# Nanobody design against a bacterial undecaprenyl-phosphate mannosyltransferase

A phenylalanine on an exposed strand marks this site on the target, a bacterial undecaprenyl-phosphate mannosyltransferase. The binder was a 121-residue nanobody, numbered sequentially along its chain. All structures and outcomes described here were computed, and none was tested experimentally.

Target sequence: MDKNQIAVLIPAHNEAKAIGGLVNEVRRIIPNVFVIDDGSTDNTAEIAQTNGAFVIRHQQCMGKGSALKTGFSHLKNLPFLAYITMDGDGQHLPSDIDRFINALERNKKAGIILGKRKIKGTDMPFIRRLTNLSMSILISIIALQWIPDSQNGFRAIKKEVIKNMKLITNHFETETEILLRASWKGVKLASVPISTVYQEQKSKIKPITDTKKFFIMLIKLCISYGRKN

Starting nanobody: QVQLQESGGGLVQAGGSLRLSCAASRSLYGNYEVNWYRQPPGMQRELVATIMSFGSTVYADSVKGRFTISRDRARNTVYLQMNSLKPEDTGVYYCNAGVFDLREAKLTDYWGQGTQVTVSS

The predicted pose of the binder on its target:
């Protein structure tokens, strides 16, 4: 697949420290970089633009899912064939982009290529590992295909998969919604190993509240699927 | 405000070439895209080619390898070089500039009036 027919989409919120280097390095591989600044209060948007991204800014923070939707809406009007999504915080190595491109070539029937993080040697507690496996199994049953790392935002997505997808979520759950809605339309998923960037993670989880919201979202999506079929 | 003016359209035989020009009334800086669209007779307007402010280009599959978008910053002009023209390339060609103002957080589209391209068989 021609790299000029691929766009990189980066949702970002208050990532001034990481975004400049990220855009600069990504552009050496894929020249078409789009940053959706989700209402940052720092210089994220200006730094991204200066380093060669096309930037769209929200007037206020509306959530990662909303930023992704803004990006997909803009990109569908441009003649790209596929999108690579990446987080704006420096956790995803631009050097792994070629793995996604190669996987798109090898797996021509796959509509989405997932980045699968290596977990060997992590200090993750046993309960958390069991919870992640249980969630992966649940999501895979709902999707009717295996989804090993649904929470990773480093993906390649073919335009035809996302172009007409109606996404109803607005935050981190949107990345799971994309996989479920694609799976329900018969889109095959494939995965590639990606590098694990070890750095301090912001607090991801309000454990009980976020888990409940996530399950409620899963139920809403399943009901939505049943009505459409 | 930016005004866009297309020129270079006309009648050409199949296999021929034309170069369209899109002149902007002012320099475009920073965060923008310049697009060429075409509207075939009786059909919807479709994107043909895009040039980004940092110079990267992307093309619709139907024109890839035949059309080239380029930019002359000194003249505030974007060109569409159209080679190996086919009758299905016939239509009105529009220049569009999508400019995102970071300060206002607002996307503004500027459109030209269009120029007719007719490719005879």
């Amino acid at each position: 697949m021609d790299k000029n027919q691929i766009a990189v989409l980066i949702p970002a919120h208050n990532e001034a420290k990481a975004i400049g280097g990220l855009v600069n390095e990504v552009r050496r591989i894929i020249p078409n970089v789009f940053v959706i600044d989700d209402g940052s209060t720092d210089n994220t948007a200006e730094i991204a633009q200066t380093n060669g991204a096309f930037v769209i800014r929200h007037q206020q923070c509306m959530g990662k899912g909303s930023a992704l939707k803004t990006g997909f809406s803009h990109l569908k009007n441009l003649p790209f064939l596929a999108y690579i999504t990446m987080d704006g915080d420096g956790q995803h190595l631009p050097s792994d982009i070629d793995r996604f491109i190669n996987a798109l070539e090898r797996n021509k029937k796959a509509g989405i290529i997932l980045g699968k993080r290596k977990i060997k040697g992590t200090d993750m507690p046993f309960i958390r590992r069991l919870t992640n496996l249980s969630m992966s199994i649940l999501i895979s049953i709902i999707a009717l295909q295996w989804i090993p790392d649904s929470q990773n935002g480093f993906r390649a997505i073919k335009k035809e998969v996302i172009k007409n997808m109606k996404l109803i979520t607005n935050h981190f759950e949107t990345e799971t919604e994309i996989l479920l809605r694609a799976s329900w339309k018969g889109v095959k998923l494939a995965s590639v190993p990606i590098s694990t960037v070890y750095q301090e993670q912001k607090s991801k989880i309000k454990p009980i509240t976020d888990t409940k919201k996530f399950f409620i979202m899963l139920i809403k999506l399943c009901i939505s699927y049943g009505r459409k079929n | 405000q930016v005004q866009l003016q297309e020129s270079g359209g006309g009648l050409v035989q199949a296999g021929g070439s034309l170069r369209l020009s899109c002149a902007a009334s002012r320099s475009l800086y920073g965060n923008y895209e310049v697009n060429w669209y075409r509207q075939p007779p009786g059909m919807q307007r479709e994107l043909v080619a895009t040039i980004m402010s940092f110079g990267s280009t992307v093309y619709a599959d139907s024109v890839k390898g035949r059309f080239t978008i380029s930019r002359d910053r000194a003249r505030n002009t974007v060109y569409l070089q159209m080679n190996s023209l086919k009758p299905e390339d016939t239509g009105v060609y529009y220049c569009n500039a999508g400019v995102f103002d970071l300060r206002e957080a607002k996307l503004t589209d500027y459109w030209g009036q269009g120029t007719q391209v007719t490719v005879s068989s």

Initially, the nanobody's CDR1 lay against that phenylalanine, target F54, while CDR3 followed the strand toward target R57. CDR2 and the framework reached the target's L78–F80 loop. Each step was compared with the working design, the best obtained up to then.

## CDR1, CDR2 and the edge of CDR3

Step 1, G30T+M52F, was predicted to strengthen binding. In CDR2, methionine 52 had rested on target F34 and F54; phenylalanine kept F34 and exchanged F54 for L78 and F80, plausibly fitting this hydrophobic patch better. The nanobody's own F54 gained a backbone hydrogen bond to target R27, while CDR1 position 30 still only grazed target Q49. Neither change was tested alone, and both entered the working design.

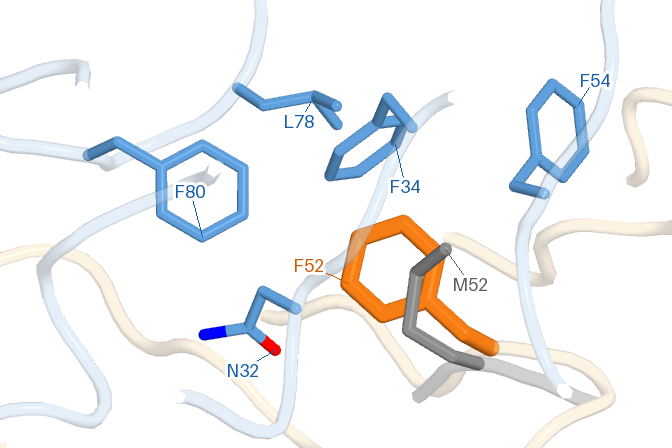
M52F near target F34, F54, L78 and F80, with the old side chain gray, the new one orange and target residues blue. Dashes in these pictures mark polar contacts in a single prediction; only those that persist from model to model count as bonds in the text.

In step 2, S56L+A105N made the modelled interaction much weaker, leaving no reliable pose. CDR2 serine 56 had hydrogen-bonded to target N32, which a leucine side chain cannot do, and CDR3 alanine 105 had sat against target R57 and Q59. Either change could have been responsible.

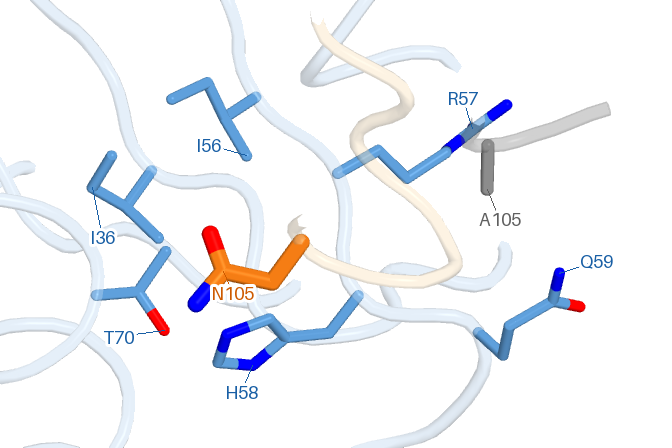
A105N overlaid on the earlier pose, near target R57, H58 and Q59.

Step 3 introduced N31W+T50Y, and predicted binding fell sharply. CDR1 asparagine 31 had hydrogen-bonded to the backbone of target V55, and CDR2 threonine 50 had touched target L78. Large rings may have crowded these positions, although the variant could not be placed with confidence.

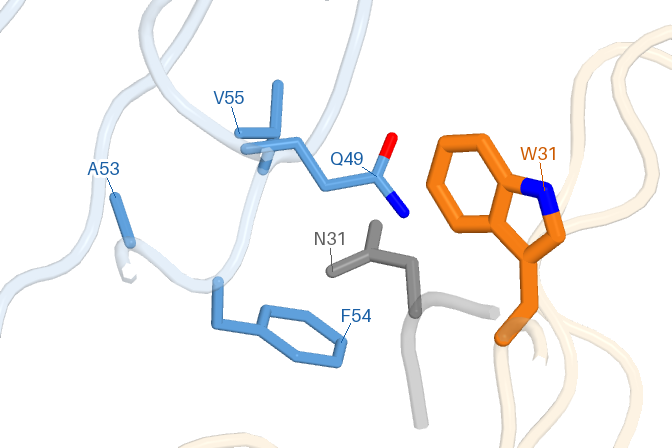
N31W overlaid on the earlier pose, near target Q49, F54 and V55.

With E33I in step 4, the modelled interaction got weaker. This CDR1 glutamate had lain on target F54 and hydrogen-bonded to target H74. Isoleucine kept F54 and reached L78 but gave up the hydrogen bond, and framework contacts with target L78 and Q5 also lapsed. The added hydrophobic contact apparently did not compensate.

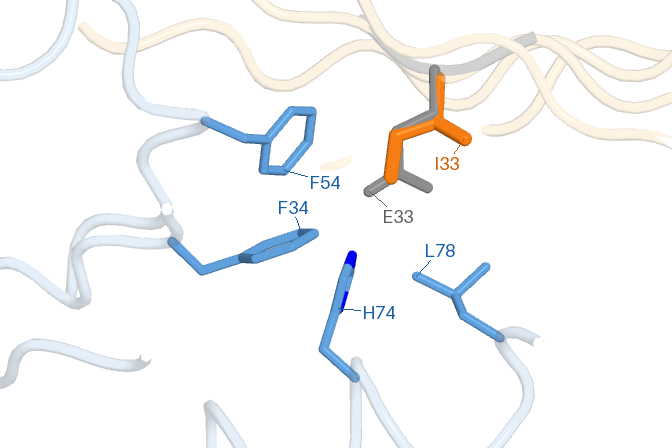
E33I among target F34, F54, H74 and L78.

A105D, in step 5, was predicted to weaken binding. Aspartate formed a salt bridge with target R57 in place of alanine's packing against R57 and Q59. An exposed ion pair may have been worth less than that close fit, since charged groups must shed water to meet.

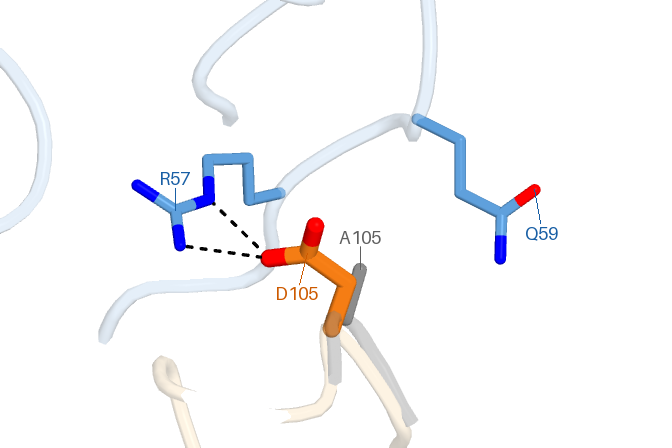
A105D beside target R57 and Q59.

Step 6 combined V58P+G98H and weakened the modelled interaction. CDR2 proline 58 met target P79 and F80 as valine had, and CDR3 position 98 remained marginal to target F54. Framework K64 lost its hydrogen bond to target Q5, but the contacts did not reveal which change mattered.

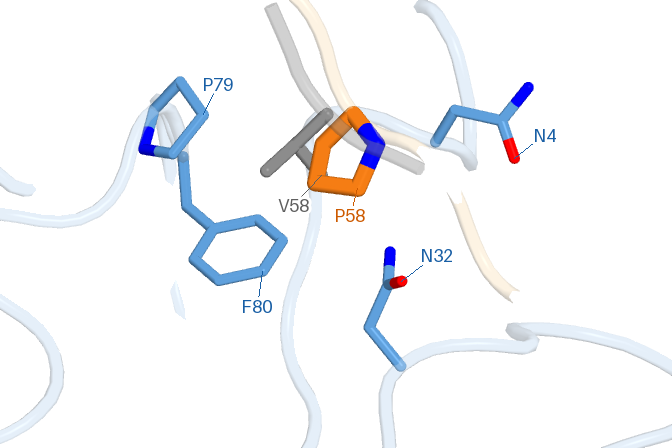
V58P near target N32, P79 and F80.

In step 7, F100Y was predicted to weaken binding greatly. The CDR3 phenylalanine had lain on target I56 and R57; tyrosine lay on V55 and I56 and hydrogen-bonded to the R57 backbone. Meanwhile, CDR1 lost contacts with target Q49 and F54, and CDR2 lost its bond to R27. Accommodating the hydroxyl may have shifted the whole nanobody.

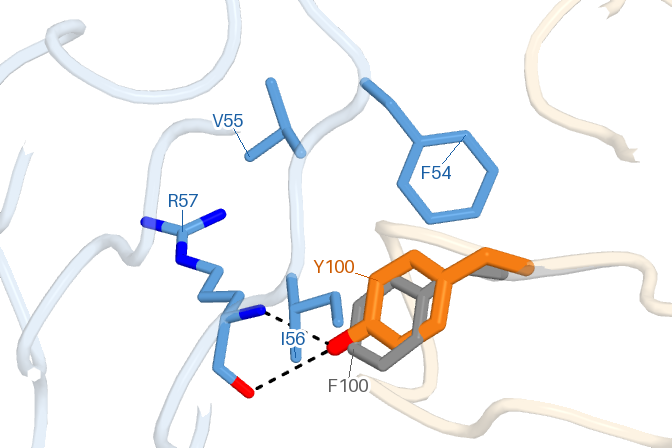
F100Y against target F54, V55, I56 and R57.

Step 8, S56V+Y59F in CDR2, gave a far weaker modelled interaction and no dependable pose. Tyrosine 59 had only brushed target P79, whereas valine, like leucine in step 2, removed the hydroxyl that bonded to target N32. This suggested a role for serine 56, although it was never changed alone.

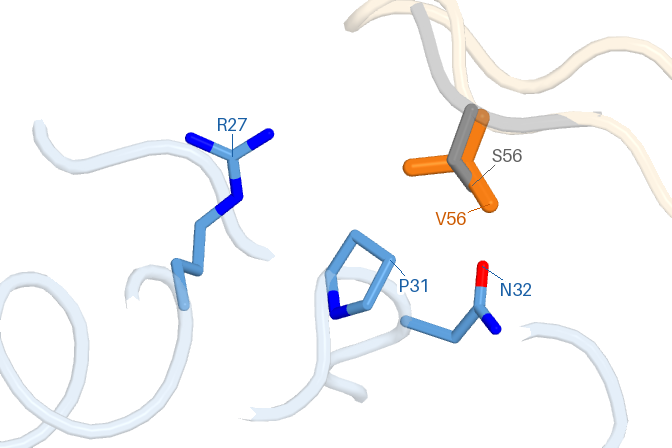
S56V overlaid on the earlier pose, near target R27, P31 and N32.

After N31V+F52I in step 9, predicted binding was also much weaker, and the placement was uncertain. Valine could not reproduce asparagine's hydrogen bond to the target V55 backbone, and isoleucine removed the ring that had spanned target F34, L78 and F80. The two effects could not be separated.

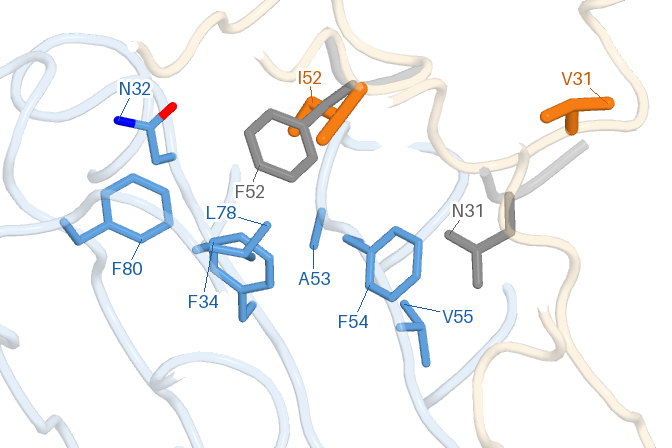
N31V+F52I overlaid on the earlier pose, near target F34, F54, V55, L78 and F80.

## The tips of CDR3 and CDR2

Step 10 tested L102V, which was predicted to weaken binding. The CDR3 leucine had contacted target A45, Q49 and V55, with a backbone hydrogen bond to R57. Valine retained only A45 and V55, suggesting that the shorter side chain bridged the target's helix and strand less well.

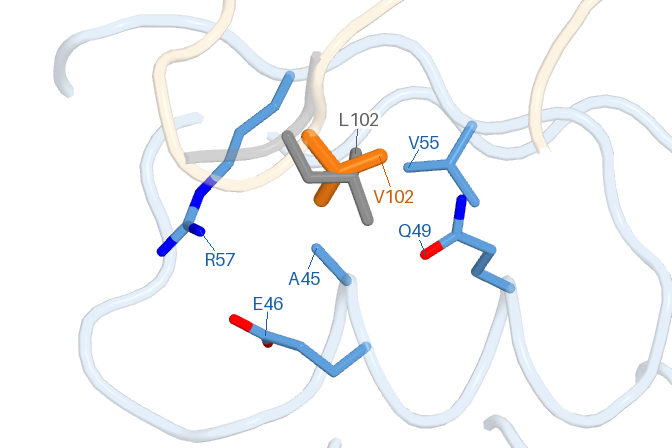
L102V near target A45, Q49, V55 and R57.

With F54P in step 11, the modelled interaction got much stronger. The CDR2 phenylalanine had touched target N32, G52, A53 and F54. Proline touched only G52, but the backbone hydrogen bond to R27 survived, and nanobody T57 gained another to target N32. Proline restricts the backbone and may have held the loop in a shape suited to these bonds. The change was carried into the working design.

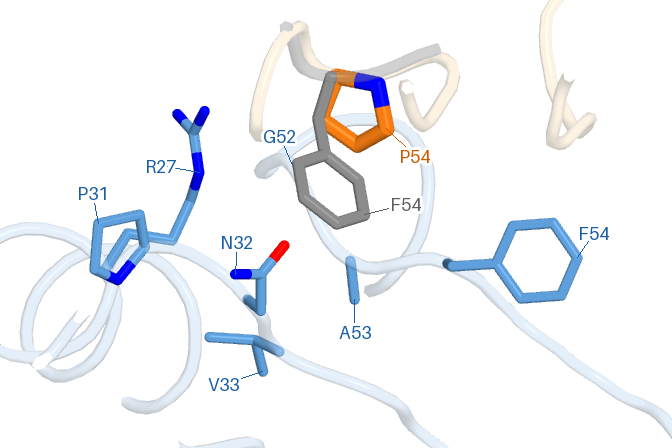
F54P near target R27, N32, G52, A53 and F54.

In step 12, E104K left predicted binding essentially unchanged and was not retained. Both CDR3 residues hydrogen-bonded to target Q59 through the backbone, which probably explains why reversing the side chain's charge mattered so little.

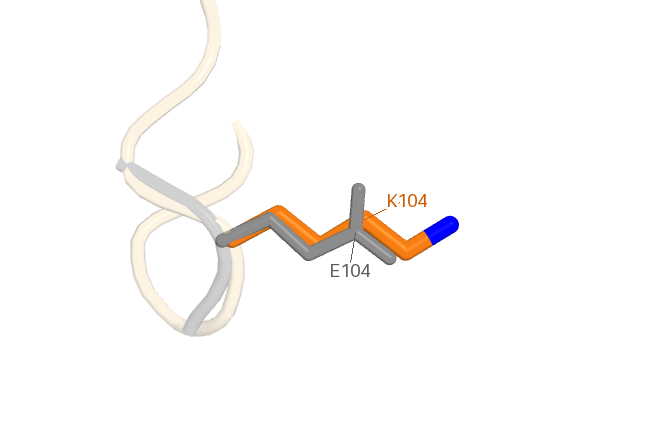
E104K, with no target residue close enough to be drawn.

## The central face and its CDR3 flank

Step 13, E33P+L107K, was predicted to weaken binding severely and yielded no trustworthy pose. Proline removed the glutamate that bonded to target H74 and may have distorted the nanobody's backbone. CDR3 leucine 107 had only skimmed H74, but a contribution from lysine could not be excluded.

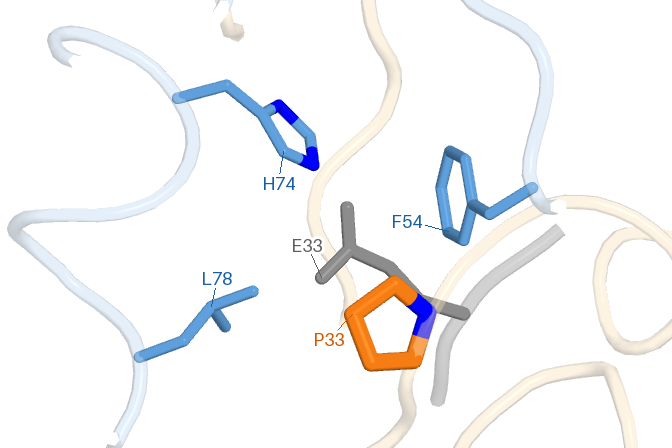
E33P near target F54, H74 and L78.

Y32D+F52L followed in step 14, and the modelled interaction became far weaker, with no convincing placement. CDR1 tyrosine 32 had scarcely met target F54, while phenylalanine 52 had covered target N32, F34, L78 and F80. As in step 9, an aliphatic residue may have filled this patch poorly, although the accompanying change clouded that inference.

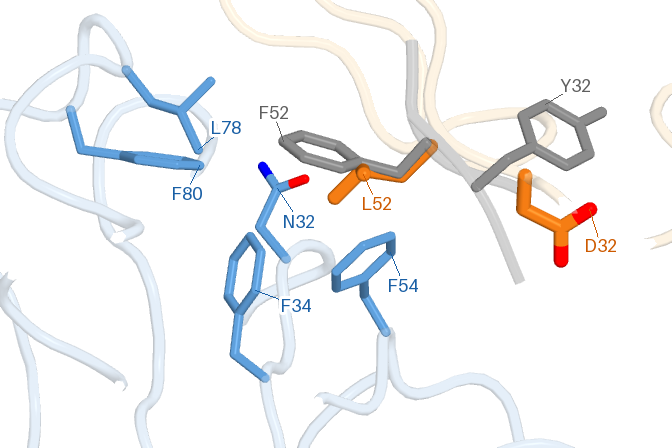
Y32D+F52L overlaid on the earlier pose, near target N32, F34, F54, L78 and F80.

For step 15, E33S+V58M, the prediction was much weaker binding and an unresolved pose. Serine was probably too short to reach target H74, and methionine may have fitted P79 and F80 less neatly than the compact valine. Their shares of the loss remained unknown.

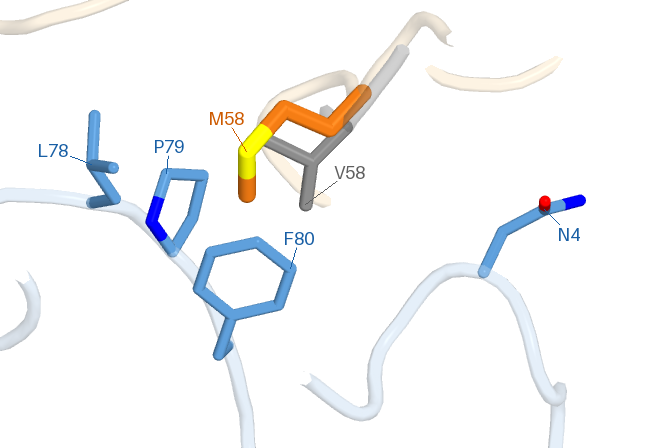
V58M near target L78, P79 and F80.

Step 16, A105Y, made little difference to predicted binding and was not kept. Tyrosine preserved alanine's packing on target R57 and Q59 and added H58. Together with step 5, this suggested room for a large side chain, provided that the packing was maintained.

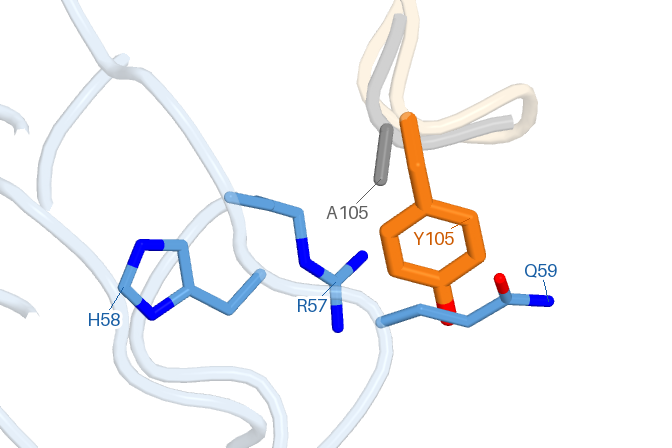
A105Y beside target R57, H58 and Q59.

## The interface as a whole

The best design carried G30T+M52F+F54P. It was predicted to bind much more strongly than the starting nanobody, with a confidently modelled interface in which nanobody T30 now hydrogen-bonded to target Q49.

Final nanobody: QVQLQESGGGLVQAGGSLRLSCAASRSLYTNYEVNWYRQPPGMQRELVATIFSPGSTVYADSVKGRFTISRDRARNTVYLQMNSLKPEDTGVYYCNAGVFDLREAKLTDYWGQGTQVTVSS

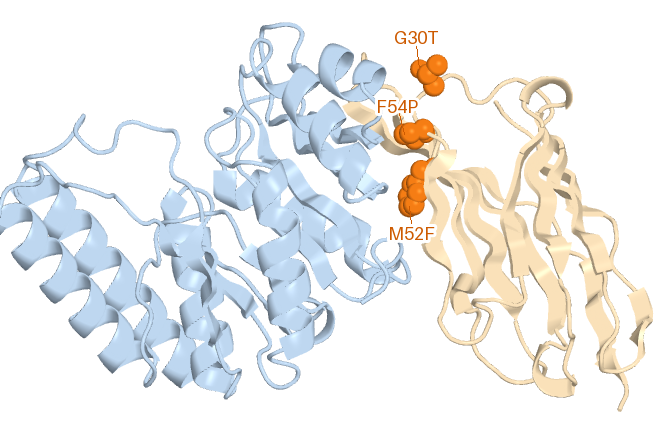
The final complex, with the target pale blue, the nanobody pale orange and side chains differing from the start shown as orange spheres.

The predictions favored hydrophobic side chains of particular shapes: phenylalanine at nanobody position 100 over target I56 and R57, leucine at 102 against Q49 and V55, and probably phenylalanine at 52 on the F34, L78 and F80 patch. Proline at nanobody position 54, beside target R27 and G52, gave the largest predicted gain despite its smaller footprint.

Among polar contacts, the predictions favored glutamate at nanobody position 33, facing target H74. Evidence from paired changes alone also supported keeping N31 for the target V55 backbone, S56 for target N32, and V58 for packing on target P79 and F80. Position 104 tolerated either charge, and 105 accepted alanine or tyrosine. The predictions argued against adding a hydroxyl at 100, shortening 102, placing aspartate at 105, or exchanging the nanobody's hydrogen-bonding side chains for hydrophobic ones.